# A nanobody against the loops of a KTSC domain

A surface made mostly of loops poses an awkward chemical problem. Prolines and small residues offer only shallow nonpolar patches, while exposed backbone groups and charged side chains need either water or a well-placed partner. This was the kind of site presented by the target, a KTSC domain-containing protein from Hyphomicrobiales, to a 118-residue nanobody. All structures and binding outcomes described here were computed, and none was measured in an experiment.

Target sequence: MASKAIAVLVALFANATWTDADTVDVVDRGPVNLARFTCTDITRSSLLSRVCYDPTRHDAIIAVQSTYRQYCGVPQTTLDALLNAPSMGQFYNTQMRAEAGNRYACPTASLPNVKS

Starting nanobody: QVQLQESGGGLVQPGGSLRLSCIASGRTDSINVYGWFRQVPGKERTFVSGIYWEVGVTYYVNSVKGRFTISRDRAKNTVYLQMNSLKPEDTAVYYCAAGGSMYDFDYWGQGTQVTVSS

A model of the two together, with the target as the first chain:
Amino acid sequence: MASKAIAVLVALFANATWTDADTVDVVDRGPVNLARFTCTDITRSSLLSRVCYDPTRHDAIIAVQSTYRQYCGVPQTTLDALLNAPSMGQFYNTQMRAEAGNRYACPTASLPNVKS
Amino acid sequence: QVQLQESGGGLVQPGGSLRLSCIASGRTDSINVYGWFRQVPGKERTFVSGIYWEVGVTYYVNSVKGRFTISRDRAKNTVYLQMNSLKPEDTAVYYCAAGGSMYDFDYWGQGTQVTVSS
Repeated sequence: MASKAIAVLVALFANATWTDADTVDVVDRGPVNLARFTCTDITRSSLLSRVCYDPTRHDAIIAVQSTYRQYCGVPQTTLDALLNAPSMGQFYNTQMRAEAGNRYACPTASLPNVKS
Repeated sequence: QVQLQESGGGLVQPGGSLRLSCIASGRTDSINVYGWFRQVPGKERTFVSGIYWEVGVTYYVNSVKGRFTISRDRAKNTVYLQMNSLKPEDTAVYYCAAGGSMYDFDYWGQGTQVTVSS
């Protein structure tokens, strides 16, 4: 009787965390609600822990070492290649992260001046 | 390697419309983004709108949202900026730009003047 009551309390607390809107703090954006994204939890990479993608907007949010970063203009084929890569971390480091050409950087409302 | 040629600027009354065109030529295979910038004399160039070439996703600064529309025609290697409900504050030289990312525009057109005046 007591062990079943303890399991119910643990399940209720775990269930409360599962029923909240999944809002994460995204670098340079602030809080973003992940409800419109399809998210995949990653267990086979030491670098990436979660990949979220909105195929309608081509918008990705990726947890990199527990820090959420947003990427824009990401084709579905690039997202699929990431998820199927032999090393997801190596794919991310060479194809997506800012130091790899900043290809999927999202524009802000005030982009910095470019060279004249 | 990449040449950009703007056209479509001109003089228009407030509330009017203009459509800018930008034809890209040369080695465009490394281009991922196109954008429109504008510059008022004595000030820095500022971002107006951008488009990811492959997927067609678009972005706008707040001051032009709902009035300006960026689009592309992949068959013609052309980017457009439809400017509606023009205001005197939109008066500037408009530049087409191209690059590898929204923060890395390496190629620029010569600009086209847009003047909104009564």

Residues are numbered sequentially along each chain, without an antibody numbering scheme. In the starting model, the nanobody's CDR2 lay against target His58, Cys72, Gly73 and Pro75, and CDR3 followed the target loop from Asn102 to Lys115. CDR1 reached target Arg103, and framework residues met the target's C-terminal stretch. A script chose the replacements, all in the binder, and each design was compared with its parent, the best design up to that point.

## The end of CDR3 and the target's tail

The first design combined Phe105Val and Asp106Gly in CDR3 and was inferior by the score. Binder Phe105 had made no steady contact, and valine only grazed target Val114. Binder Asp106 had formed a salt bridge with target Lys115, whereas glycine held nothing. The missing charge pair or a more flexible loop might have been responsible, but the two replacements could not be separated.

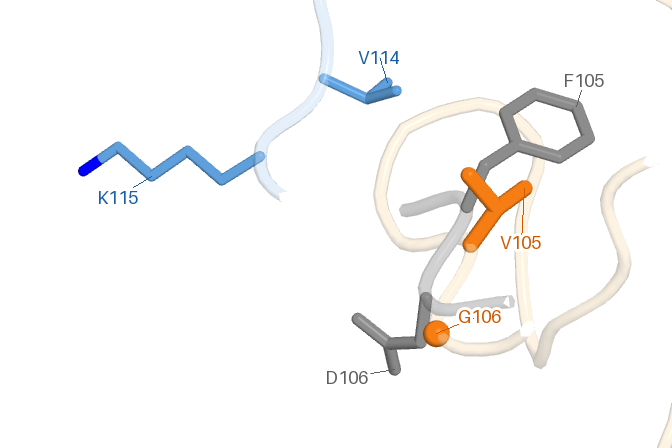
Phe105Val and Asp106Gly beside target Val114 and Lys115, with old side chains in gray, new ones in orange and target residues in blue. Only one of the repeated predictions is pictured each time, with dashes for its possible hydrogen bonds; the discussion ignores those that don't recur across predictions.

## CDR2 and CDR3 around the target's prolines

Tyr52Lys in CDR2, with Phe105Tyr in CDR3, gave a large predicted loss. Binder Tyr52 had rested against target Cys72, Gly73 and Pro107 and hydrogen-bonded to the backbone of target Ala105, while binder Phe105 had no lasting partner. The variant could not be placed reliably, so its contacts were unknown. A flexible, charged lysine was plausibly a poor substitute for a ring on this uncharged patch.

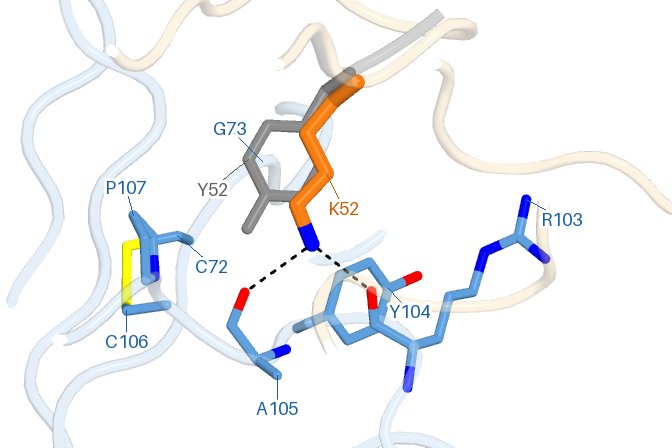
Tyr52Lys near target Cys72, Gly73, Ala105 and Pro107.

With Tyr59Asp in CDR2 and Tyr103Met and Asp106Tyr in CDR3, the modelled interface deteriorated sharply, and no dependable pose emerged. Binder Tyr59 had covered target Cys72 and Pro107. Binder Tyr103 had lain along target Ala105, Cys106, Leu111 and Pro112, with a hydrogen bond to the Cys106 backbone. Both rings were removed along with the aspartate that paired with target Lys115, too much at once to identify a cause.

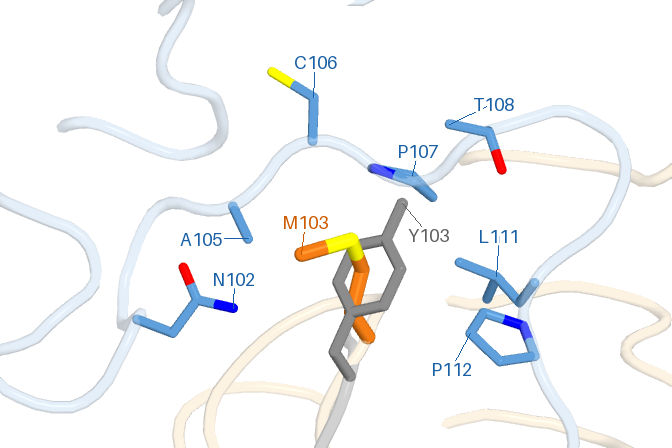
Tyr103Met, overlaid on the parent's pose, with target Ala105, Cys106, Leu111 and Pro112.

Glu54Asn and Val55Ile, neighbours in CDR2, proved far inferior by the score. Binder Glu54 had touched target Pro75, and binder Val55 had fitted against target His58, Gly73 and Pro75. Isoleucine adds just one carbon, yet the binding mode became uncertain. The fit may have been tight there, although the shorter, neutral side chain at binder position 54 could also have mattered.

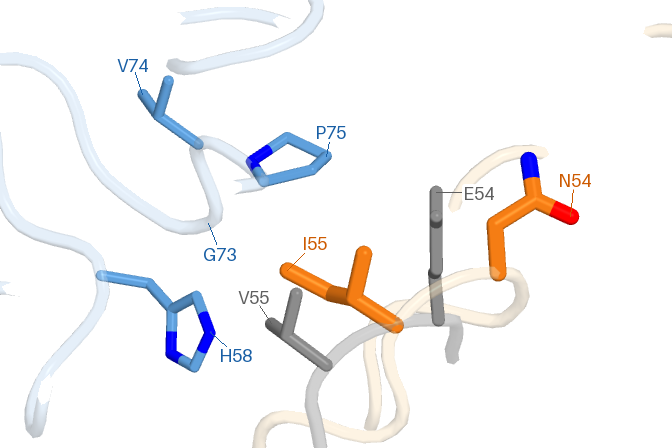
Glu54Asn and Val55Ile beside target His58, Gly73, Val74 and Pro75.

## CDR1 and the histidine edge

Asn32Trp in CDR1 and Val57Asp in CDR2 produced a predicted gain. Binder Asn32 had contacted only target Arg103, hydrogen-bonding to its backbone. Tryptophan kept that bond and spread onto target Pro75 and Tyr104, as a broad indole can on a shallow surface. Binder Val57 had simply leaned on target His58, and aspartate retained the contact while adding a hydrogen bond, a natural pairing of carboxylate and imidazole. Either replacement could have helped, and both passed into the new parent.

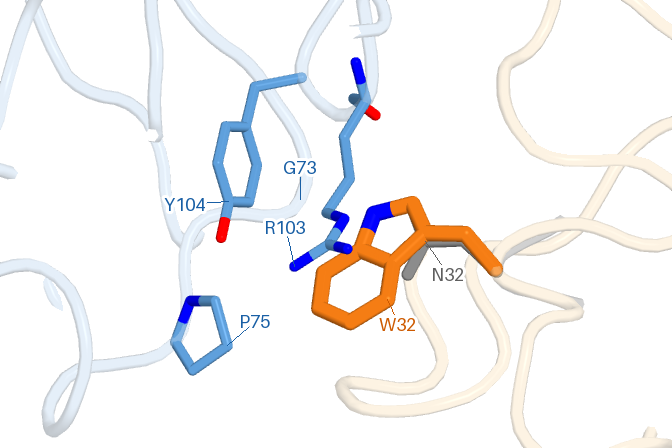
Asn32Trp with target Gly73, Pro75, Arg103 and Tyr104.

## The centre of the interface

The CDR3 pair Met102Ile and Tyr103Lys brought a large predicted loss. In the parent, binder Met102 touched target Pro107, and binder Tyr103 lay against target Ala105, Leu111 and Pro112 while bonding to the Cys106 backbone. The variant had no trustworthy pose, so the effect on those contacts could not be read.

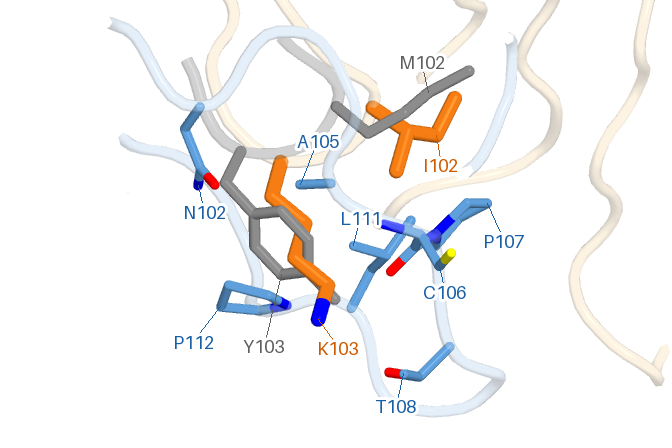
Met102Ile and Tyr103Lys, overlaid on the parent's pose, beside target Ala105, Cys106, Pro107, Leu111 and Pro112.

A design carrying Val55Met, Asp57Phe and Tyr103Trp was also far inferior by the score, with no settled placement. All three binder side chains grew: one beside target Gly73 and Pro75, one at target His58 and one along the target's Ala105 to Pro112 stretch. Phenylalanine also could not reproduce the aspartate's hydrogen bond to the histidine. Crowding was a reasonable guess, though it could not be assigned to one position.

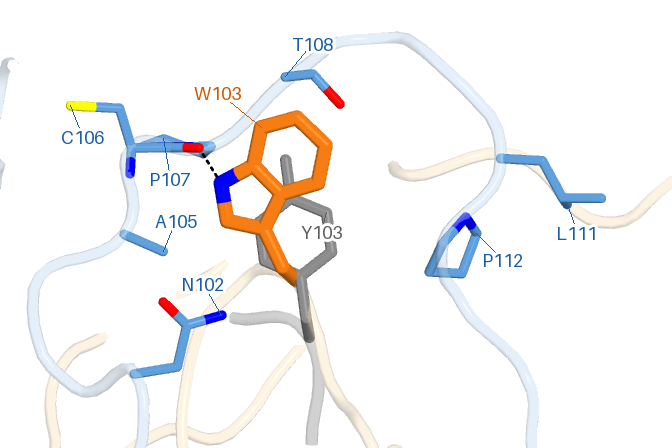
Tyr103Trp near target Ala105, Cys106, Leu111 and Pro112.

Trp32Tyr, Val55Ile and Tyr59His together made the modelled interface deteriorate severely. They shrank the binder ring spanning target Pro75, Arg103 and Tyr104, enlarged the valine next to target Gly73, and put a smaller, more polar ring where tyrosine had met target Pro107. No credible pose remained. Isoleucine at binder position 55 had again accompanied a predicted loss, but again with other replacements.

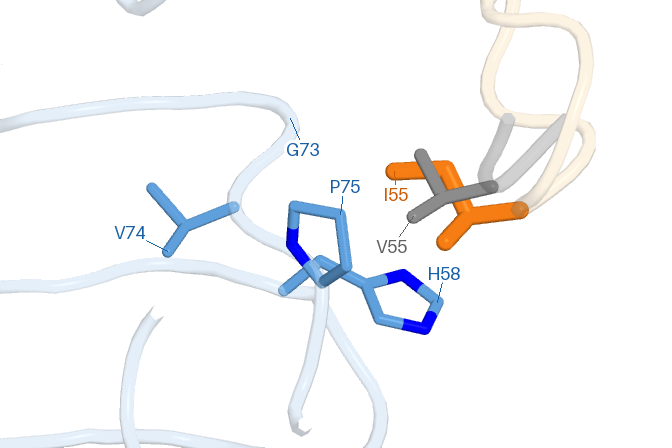
Val55Ile beside target His58, Gly73, Val74 and Pro75.

Tyr52Phe with Met102Ile led to a large predicted loss. Both parent residues had contacted target Pro107, and the tyrosine had also hydrogen-bonded to the backbone of target Ala105. These were modest chemical changes, the removal of a hydroxyl and the introduction of a branched side chain, yet the nanobody could no longer be positioned with confidence.

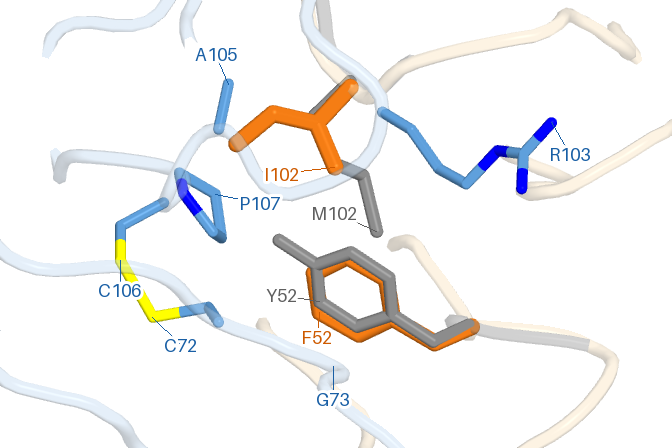
Tyr52Phe and Met102Ile, overlaid on the parent's pose, with target Cys72, Gly73, Ala105 and Pro107.

The combination of Tyr52Phe, Met102Ile and Tyr103Lys was superior by the score. Binder Phe52 stayed against target Cys72, Gly73 and Pro107, without the tyrosine's hydrogen bond. Binder Ile102 reached target Ala105 as well as Pro107, which suited a nonpolar side chain. Binder Lys103 touched only target Ala105, giving up the contacts with target Leu111 and Pro112 and the bond to the Cys106 backbone.

The contacts did not explain this result, particularly as both pairs tested from this trio had fared so poorly. The replacements may have depended on one another, or the prediction may have been sensitive to small changes in this region. All three were carried forward.

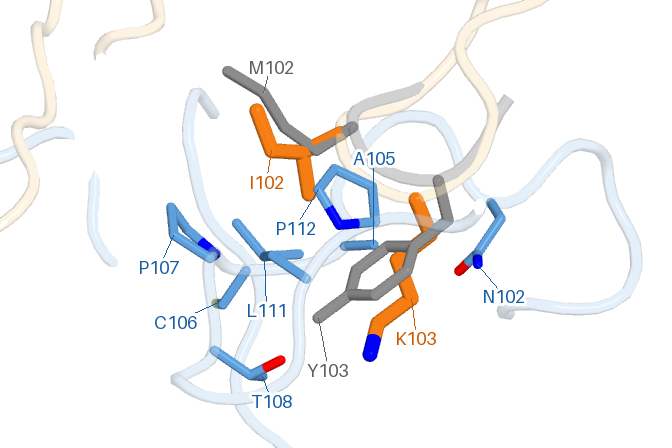
Met102Ile and Tyr103Lys with target Ala105, Cys106, Pro107, Leu111 and Pro112.

## CDR3 along the target loop

Ser101Asp and Ile102Val were far inferior to this parent by the score. Binder Ser101 had sat against target Asn102 and Arg103, and binder Ile102 against target Ala105 and Pro107. An aspartate near an arginine might seem attractive, but the model yielded no reliable complex. The carboxylate may have been awkward so close to the loop, or valine too short to cover the nonpolar patch.

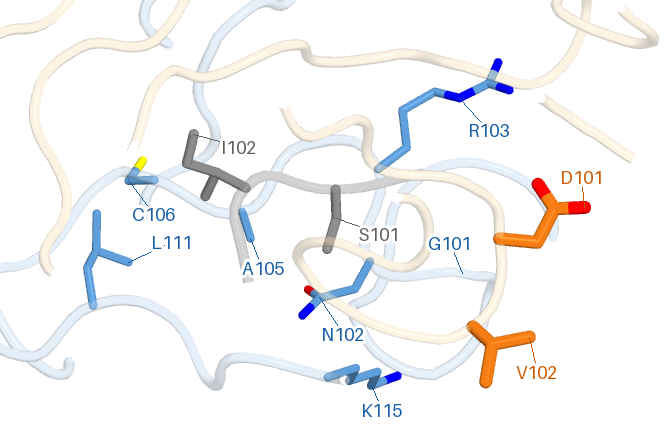
Ser101Asp and Ile102Val, overlaid on the parent's pose, near target Asn102, Arg103 and Ala105.

Phe52Tyr, Gly100Asn and Asp104Gln left the score essentially unchanged. Binder Tyr52 kept the ring contacts and restored the hydrogen bond to the target Ala105 backbone. Binder Gly100 had only brushed target Gly101 and Arg103, whereas asparagine bonded to the backbone of target Gly101, and binder Ser101 gained a bond to that of target Asn102. Meanwhile, binder Asp104 had paired with target Lys115, and glutamine found no steady partner. These changes may have cancelled, or the new hydrogen bonds may have been worth little more than bonds to water. The parent was retained.

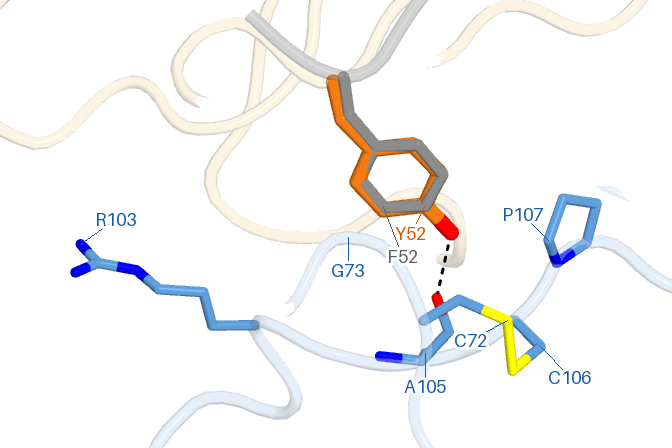
Phe52Tyr beside target Cys72, Gly73, Ala105 and Pro107.

Under Gly100Gln and Lys103Leu, the modelled interface deteriorated greatly and the pose became uncertain. The binder's glycine had only skimmed the target loop, and its lysine had touched just target Ala105, so the old contacts offered little explanation. Since asparagine had been accommodated at binder position 100, a strict need for glycine was unlikely. Glutamine's extra length or leucine's branched shape remained possible causes.

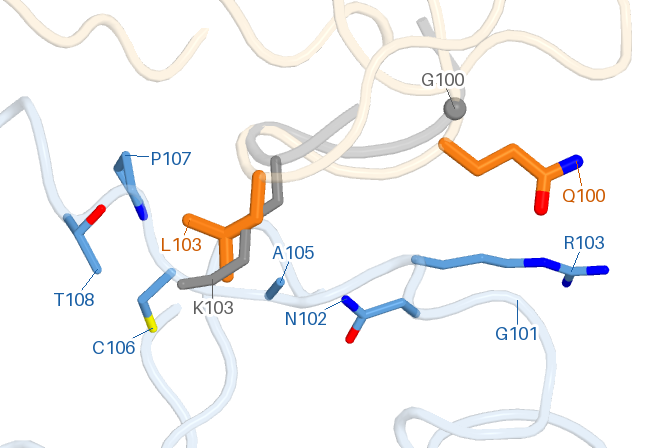
Gly100Gln and Lys103Leu near target Gly101, Asn102, Arg103 and Ala105.

## CDR2 at the histidine

Phe52Tyr paired with Asp57Leu gave a predicted loss. Binder Tyr52 again bonded to the target Ala105 backbone and covered target Cys72 and Gly73, but it no longer held target Pro107. Binder Leu57 lost both the hydrogen bond and the packing with target His58, making only glancing contact with target Arg57 and Gly73. Because tyrosine had been tolerated in an earlier design, the loss of the aspartate was the likelier cause, though it was not isolated.

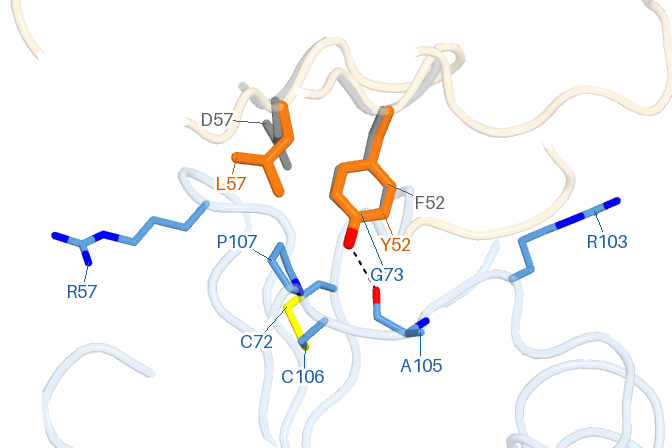
Phe52Tyr and Asp57Leu with target Arg57, Cys72, Gly73, Ala105 and Pro107.

## The flank and tip of CDR3

With Phe105Tyr and Asp106Pro, the modelled interface improved. In the parent, binder Phe105 lay against target Pro112 and binder Asp106 formed the salt bridge with target Lys115. Neither new residue made a steady target contact, so direct interactions did not account for the gain. Proline may have restrained CDR3 in a useful shape, which would fit the poorer result with the flexible glycine, although both came with a change at binder position 105. The salt bridge was evidently dispensable in this background, and both replacements entered the parent.

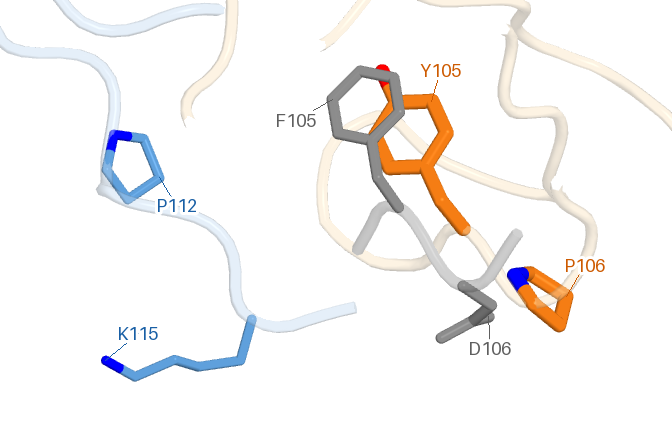
Phe105Tyr and Asp106Pro beside target Pro112 and Lys115.

Tyr59Leu, Ser101Gly and Ile102Val resulted in a large predicted loss, without a convincing pose. Binder Tyr59 had contacted target Pro107, binder Ser101 target Asn102, and binder Ile102 target Ala105, Cys106 and Pro107. Every replacement was smaller, and together they probably withdrew too much surface from the target loop. Valine at binder position 102 had only been tried alongside a change to Ser101, so its own effect remained unresolved.

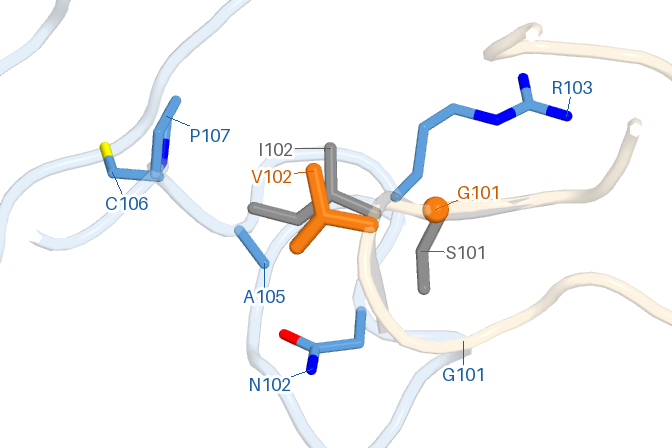
Ser101Gly and Ile102Val, overlaid on the parent's pose, with target Asn102, Ala105, Cys106 and Pro107.

## What the site asks of a binder

The best design carried Asn32Trp, Tyr52Phe, Val57Asp, Met102Ile, Tyr103Lys, Phe105Tyr and Asp106Pro. It was far superior to the start by the score, and its interface was predicted with confidence.

Final nanobody: QVQLQESGGGLVQPGGSLRLSCIASGRTDSIWVYGWFRQVPGKERTFVSGIFWEVGDTYYVNSVKGRFTISRDRAKNTVYLQMNSLKPEDTAVYYCAAGGSIKDYPYWGQGTQVTVSS

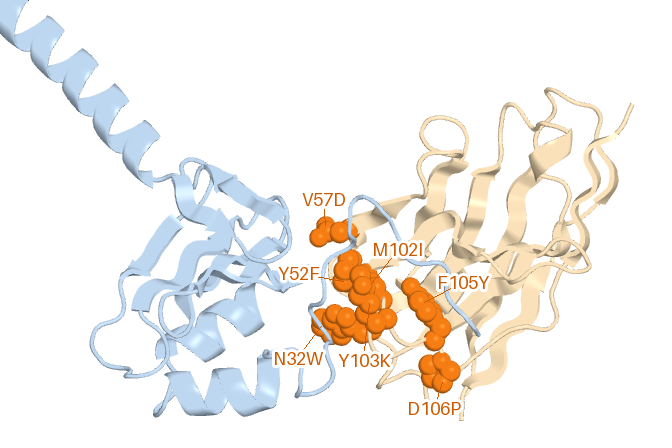
The whole final complex, with the target in pale blue, the binder in pale orange and side chains that differ from the start as orange spheres.

The predictions favored nonpolar coverage of the target's prolines and the small residues around them. On the binder, this meant a broad ring at position 32 over target Pro75, Arg103 and Tyr104, and phenylalanine or tyrosine at 52 over target Cys72 and Gly73. Binder Phe52, Tyr59 and Ile102 converged on target Pro107, while a compact Val55 fitted beside target Gly73 and Pro75. The clearest polar preference was for binder Asp57, hydrogen-bonded to target His58.

In CDR3, the favored combination placed binder Ser101 against target Asn102 and binder Lys103 against target Ala105, with Tyr105 and Pro106 making no steady contact. Framework residues Phe37, Arg45 and Phe47 completed the interface at target Val114, Ser116 and Leu111, respectively.

The predictions disfavored designs that enlarged binder Val55, removed the tyrosine at 59, put lysine at 52, swapped Asp57 for a hydrophobic residue, or altered Ser101 while shortening Ile102. Each of these warnings came from combined replacements. Additional backbone hydrogen bonds and a salt bridge to target Lys115 were no guarantee of a predicted gain, and binder positions 52, 102 and 103 were best judged as a group.